The surface covered by the binder was a stretch of beta strands and neighboring loops on a cupin domain-containing protein from Bacteroidota, with a mix of hydrophobic, polar and charged side chains.

Target sequence: MPLARFLTFLILLVIQHKSFFAQIQHSAEIPFDSKKNIDVVSLFEDSLCSSFAIQIKTNVLPHKHAQHSEHVYVVSGFGEMVLGTDTFKIASGDLIFIPKNTVHAVKSIGASVLKVISIQSPRFDGTDRILTKP

The starting binder, a helical miniprotein of 65 residues: QSAEDKKLYKRYRAYAQSGGTTPKEEEARQKHVAKMRELWRKYKETGDPKYKKELEKMLKNPPKQ

Co-folded model of the target and the binder:
């Protein structure tokens, strides 16, 4: 292997190196619009996942994500979730896993405002939200 | 990608992630998202700022809740 080709190969390997930047969102500082029934704030994203903060005063209609799984962490408030054939209450500190292609819905309970972190894998590009009937 | 383009895409993505609270609202939102996704695709493919401007207009004028 000629020295010039070896150096070119090494340069190409170095050029492909990507740096990673960590970012933080303090939960008390999420800029929700408190006037909306559902408000979504985009948080972080790479090719492997997208994260959102979601405020829910009323409900999220039954839907599914055909190509994404979802983790939902409850920051505050109380809700009732339908997940597949199961119905259960959710509250602050709960973590829910929603497998891909699984129907789910949620209602806020009482006077509470339900606030959650949603992480979808892989990256959410705006199209994988399919409205379903209960 | 410009910083402004990244912010615009974040707004689109938040809108698309947000559902409606009624089936009628959800249908209107999904039609809005479909148009905006096509505008974003054409903007990324062509670089023509008319598509970015129309996308920005649609984000400012969502269907009623």
């Amino acid at each position: 292997m000629p020295l010039a080709r070896f150096l070119t190969f090494l340069i190409l390997l170095v050029i492909q190196h990507k740096s990673f930047f960590a970012q933080i969102q303090h939960s008390a500082e999420i800029p929700f619009d408190s006037k909306k029934n559902i408000d979504v704030v985009s948080l972080f994203e790479d090719s492997l996942c997208s994260s959102f903060a979601i405020q829910i005063k009323t409900n999220v209609l039954p839907h599914k994500h055909a190509q994404h799984s979802e983790h939902v962490y409850v920051v505050s408030g109380f809700g009732e979730m339908v997940l597949g054939t199961d119905t259960f209450k959710i509250a602050s500190g709960d973590l829910i896993f929603i497998p891909k292609n699984t129907v789910h819905a949620v209602k806020s309970i009482g006077a509470s405002v339900l606030k959650v972190i949603s992480i979808q894998s892989p990256r959410f590009d705006g199209t994988d939200r399919i409205l379903t009937k209960p | 990608q410009s910083a402004e383009d990244k912010k615009l895409y974040k707004r689109y993505r938040a809108y698309a992630q947000s559902g409606g609270t009624t089936p009628k609202e959800e249908e209107a939102r999904q039609k809005h998202v479909a148009k905006m996704r096509e505008l974003w695709r054409k903007y990324k493919e062509t670089g023509d700022p008319k598509y970015k401007k129309e996308l920005e207009k649609m984000l400012k004028n969502p269907p009623k809740q």

Nothing here was measured: all structures and binding effects were computational predictions. Each variant was compared with the parent sequence, meaning the best design up to that point.

Model output for K10R was essentially unaltered binding. In the binder's first helix, K10 lay against target S42 and hydrogen-bonded to it through the backbone. Arginine kept both contacts and added hydrogen bonds to the backbone of target S42 and L43, to no evident benefit. The swap was not kept.

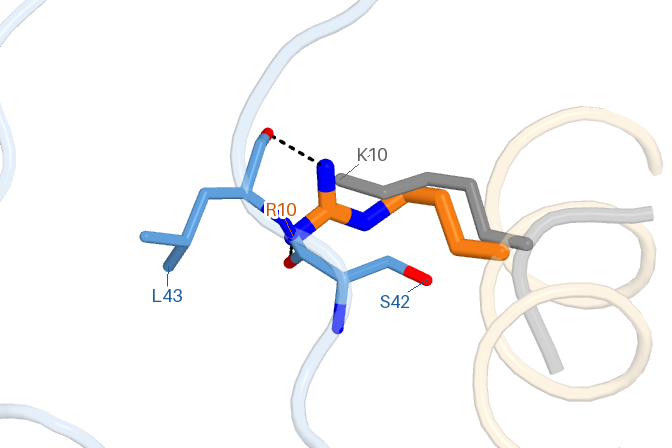
K10R beside target S42 and L43, with the old side chain gray, the new one orange and target residues blue. The close-ups each come from a single predicted structure, whose polar contacts are dashed; the description keeps to bonds found in a majority of the models.

The modeled complex suggested that Q17T/S18M left binding about the same. At the end of the first helix, threonine kept glutamine's contacts with target V40 and F52, and touched F124, but lost the hydrogen bond to Q120. In the following loop, methionine extended from target V40 to I38. Gains and losses may have cancelled, and the parent sequence stayed.

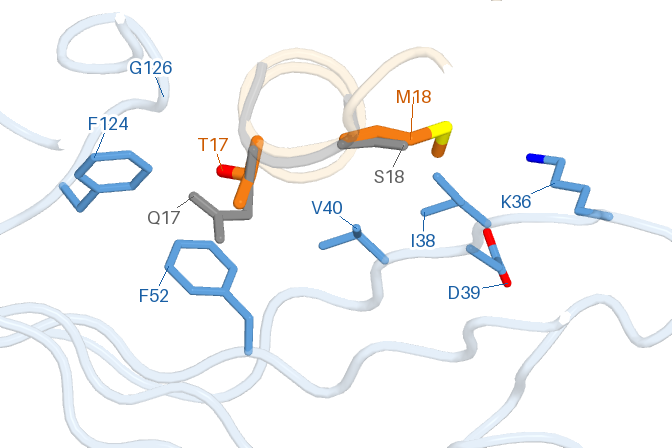
Q17T/S18M with target I38, V40, F52 and F124.

The predicted binding call for Y9F/T22I was a large loss. The variant could not be placed reliably on the target and was dropped. Binder Y9 had only grazed target E45, F124 and D125, and the loop residue T22 had only grazed target L61. Each swap removed a hydroxyl, but such light contacts did not explain the result.

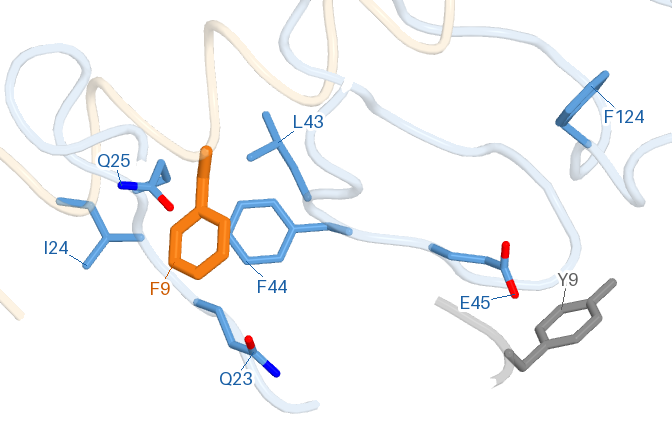
Y9F laid onto the parent's pose, near target L43, F44, E45 and F124.

For V33A/R37E, the prediction was greatly reduced binding, with no dependable pose. In the second helix, V33 had brushed target G126, while R37 formed a salt bridge with target D125, hydrogen-bonded to its backbone and rested against T127. Glutamate facing aspartate would turn attraction into repulsion, a plausible cause, though the swaps were not separated. Both were discarded.

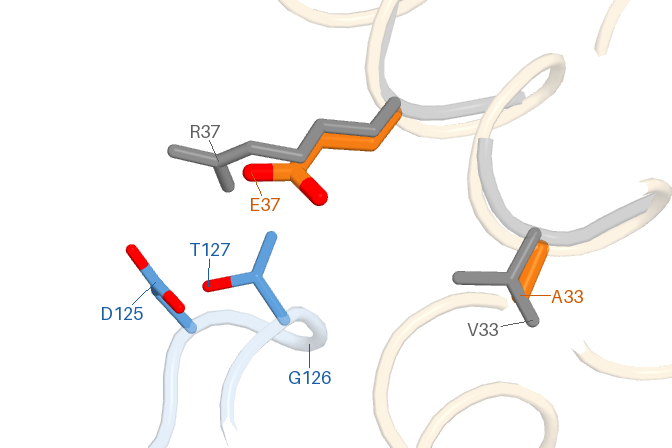
V33A/R37E laid onto the parent's pose, with target D125, G126 and T127.

Model output for R13L was greatly improved binding. In the first helix, R13 had lain against target F52 and F124 and formed a salt bridge with E45. Leucine gave up that bridge, kept both phenylalanines and also met target D125, while binder K10 and A14 lost their backbone hydrogen bonds to target S42. A compact hydrophobic side chain probably suited the aromatic patch better than a long, charged one. This variant became the parent sequence.

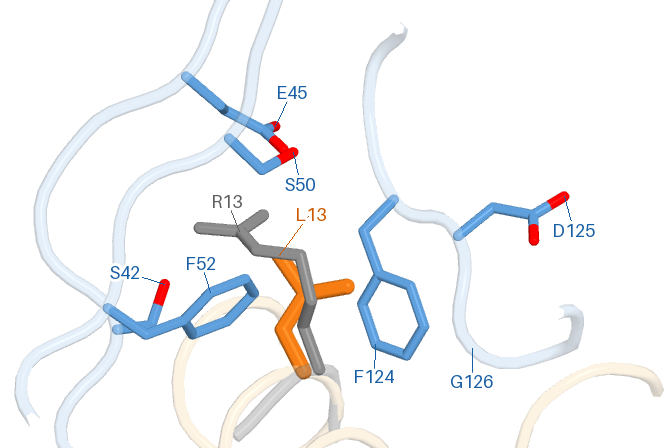
R13L among target E45, F52, F124 and D125.

The modeled complex suggested that A14Y loosened binding severely, and the binder's position became uncertain. Binder A14 had sat against target V40, where the helix passed close to the strand. There was probably no room for a ring, and alanine stayed.

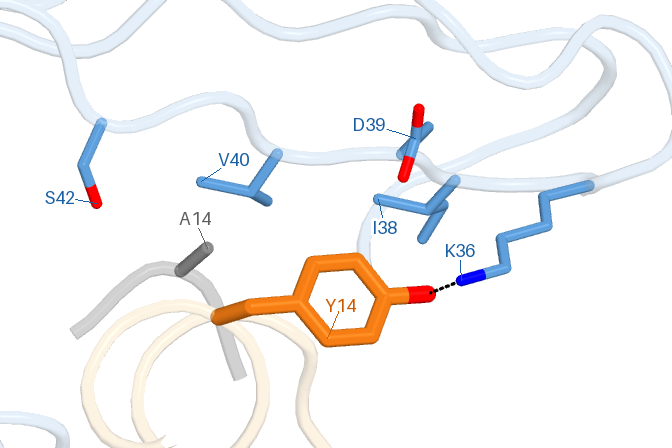
A14Y near target I38, V40 and S42.

The predicted call for K10R/L13A was a loss. Alanine still touched target F52 but lacked leucine's contacts with F124 and D125. A new salt bridge from binder R10 to target E45, along with new backbone hydrogen bonds nearby, did not make up the difference. Since K10R alone had been neutral in an earlier parent, the missing leucine was the likelier cause. Neither swap was kept.

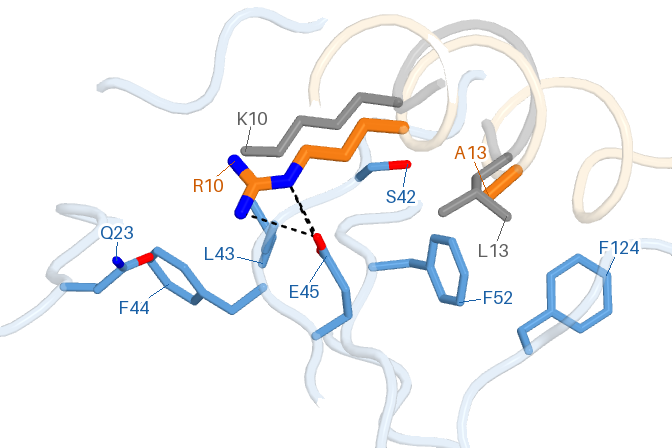
K10R/L13A with target S42, E45, F52 and F124.

A14W/E26I was predicted to reduce binding sharply, leaving no trustworthy pose, and was set aside. Tryptophan presumably crowded target V40, as tyrosine seemed to. In the second helix, isoleucine could not replace the salt bridge between binder E26 and target R129, although it might suit the neighboring target L131. Either swap could have contributed.

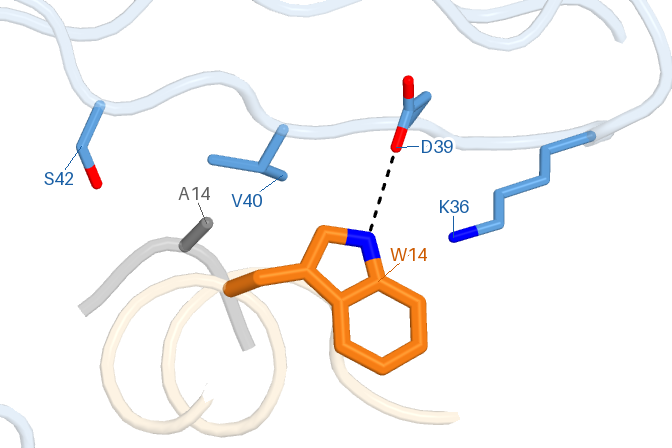
A14W near target D39, V40 and S42.

Model output for L13W/S18P was heavily impaired binding, again without a settled pose. Tryptophan may have been too large for leucine's place against target F52 and F124. Proline, replacing a serine that touched target V40, may have strained the turn out of the first helix. The two effects could not be told apart, and the parent sequence stood.

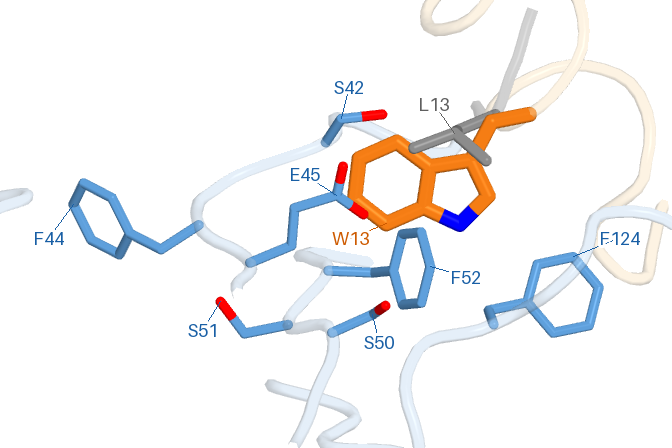
L13W with target S42, E45, F52 and F124.

The modeled complex suggested that Y9I/Y12A loosened binding. Binder Y12 had lain along target D125 and G126 and hydrogen-bonded to the D125 backbone, whereas Y9 was peripheral. Neither replacement made steady contact with the target. Losing Y12's hold on the loop seemed the likelier cause, though it was not isolated, and both tyrosines were retained.

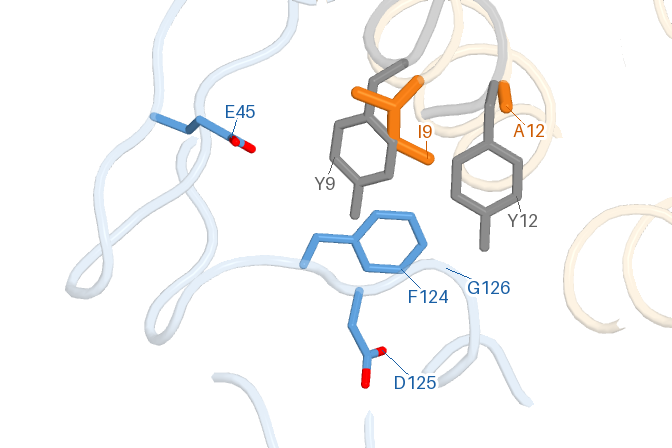
Y9I/Y12A with target E45, F124, D125 and G126.

The predicted call for P23V/R37K was a gain. At the start of the second helix, proline had only skimmed target L61 and L131, while valine settled against L131. Lysine preserved the salt bridge with target D125 and the contact with T127, and added a hydrogen bond to T127. Either the hydrophobic contact or the extra bond could have helped, and both swaps entered the parent sequence.

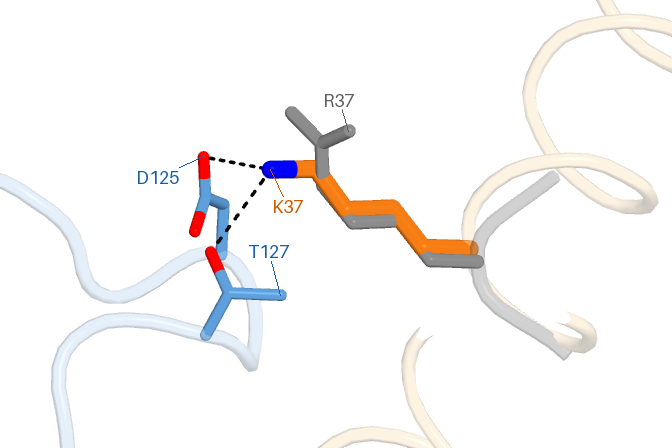
R37K beside target D125 and T127.

For T22E, the prediction was no real change in binding. Threonine and glutamate both made only glancing contact with target L61, so this binder loop position apparently tolerated a charge without profiting from it. Threonine stayed.

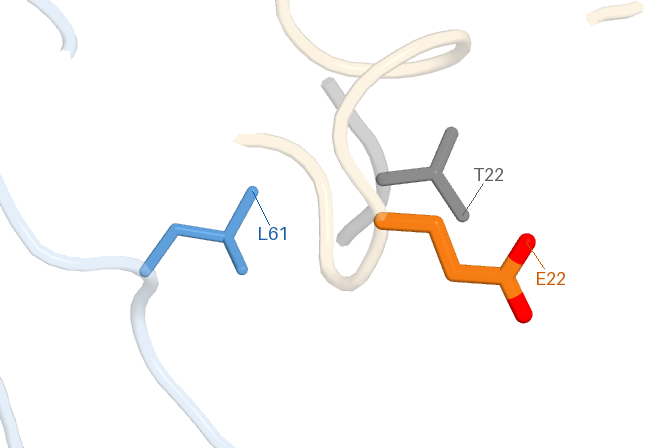
T22E near target L61.

Model output for L13N/A14V was greatly impaired binding. The polar asparagine made only faint contacts around target F124 and D125 and none with F52. Valine touched target S42 as well as V40, while binder K10 lost its hydrogen bond to the target L43 backbone. Losing hydrophobic cover over the phenylalanines was a plausible cause, though valine's added bulk may also have hurt. The variant was dropped.

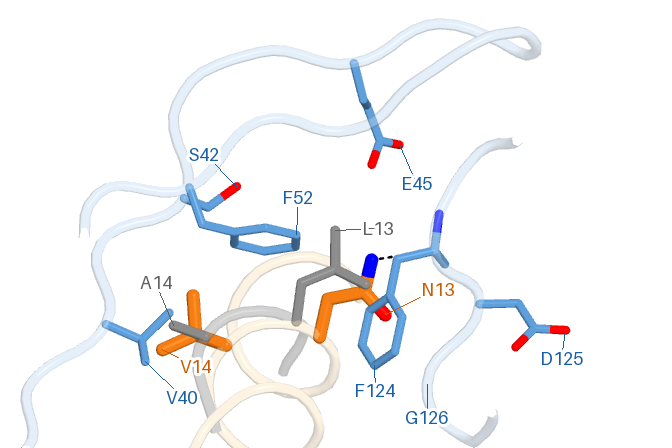
L13N/A14V with target V40, S42, F52 and F124.

The modeled complex suggested that Q17Y/E56D tightened binding. Glutamine had touched target V40 and F52 and hydrogen-bonded to Q120. Tyrosine kept all of this, reached target I54, S118 and F124, and added a hydrogen bond to S118. Its ring and hydroxyl appeared to suit a hydrophobic hollow with polar partners within reach. Position 56, in the binder's third helix, made no steady target contact before or after, so tyrosine was the probable, though unproven, source of the gain. Both swaps were carried forward.

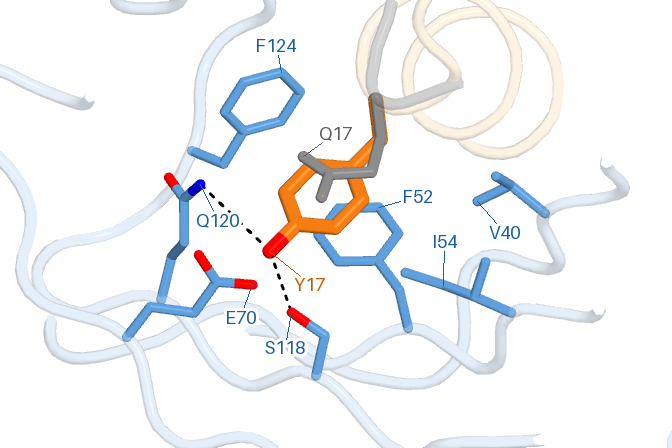
Q17Y among target V40, F52, I54, S118, Q120 and F124.

The predicted call for Y17S/K37R was a large loss. Serine retained only the contact with target F52, and binder L13 lost touch with target F52 and F124. Arginine kept the salt bridge with target D125 but not the hydrogen bond to T127, and binder R29 came close to the like-charged target R129. Earlier parents had accommodated R37, so emptying the hollow probably mattered more. Neither swap was kept.

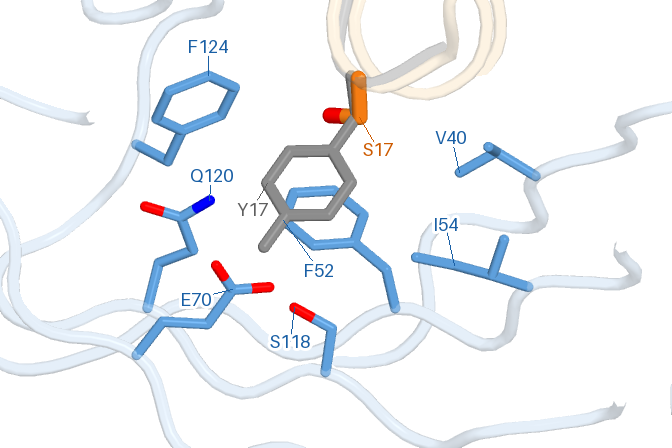
Y17S with target V40, F52, I54, S118, Q120 and F124.

E27F was predicted to do little or nothing to binding. Neither glutamate nor phenylalanine at this position in the second helix touched the target consistently, so the ring seemed to have no partner. The parent sequence was unchanged.

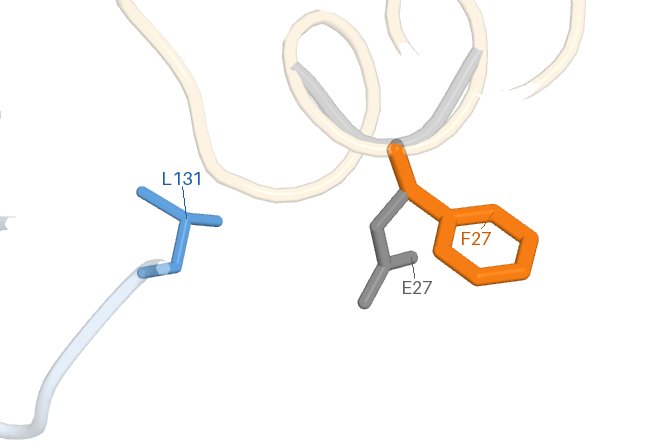
E27F with target L131.

The best design overall carried R13L/Q17Y/P23V/R37K/E56D. It had a confidently modeled interface and was predicted to bind far better than the starting binder.

Final sequence: QSAEDKKLYKRYLAYAYSGGTTVKEEEARQKHVAKMKELWRKYKETGDPKYKKELDKMLKNPPKQ

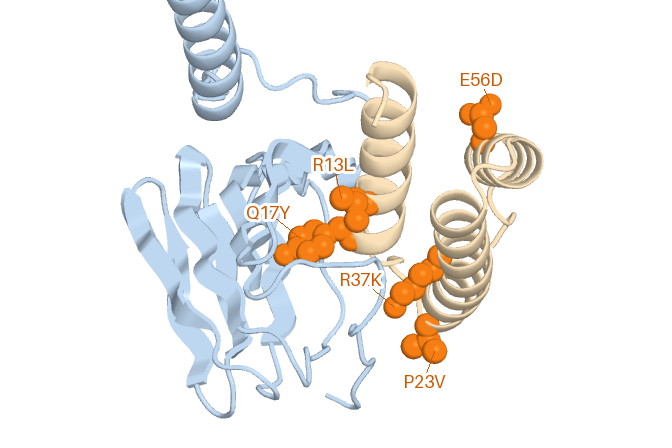
The final complex, with the target pale blue, the binder pale orange and side chains that differ from the start as orange spheres.

On this target, the predictions favored hydrophobic coverage of the patch around F52 and F124. Binder position 13 did best with leucine, the clearest single gain, and every variant that made it smaller, polar or much larger fared worse, though always alongside another swap. Position 17 did best with tyrosine, whose ring met target V40, F52, I54 and F124 while it hydrogen-bonded to S118 and Q120. Binder position 14, against target V40, favored the small alanine.

Along the adjoining target loop, the favored design had binder Y12 against D125 and G126, and a positive charge at position 37 for target D125, with lysine also bonding to T127. It paired binder E26 with target R129 and placed the hydrophobic binder V23 against target L131. Support for these positions came from paired swaps and was less direct.

The predictions argued against bulk at binder position 14, a negative charge facing target D125, and trimming the tyrosines at binder positions 12 and 17. Single swaps at binder positions 10, 22 and 27 offered no predicted benefit, and a salt bridge to target E45 appeared to be worth less than a good fit against the phenylalanines.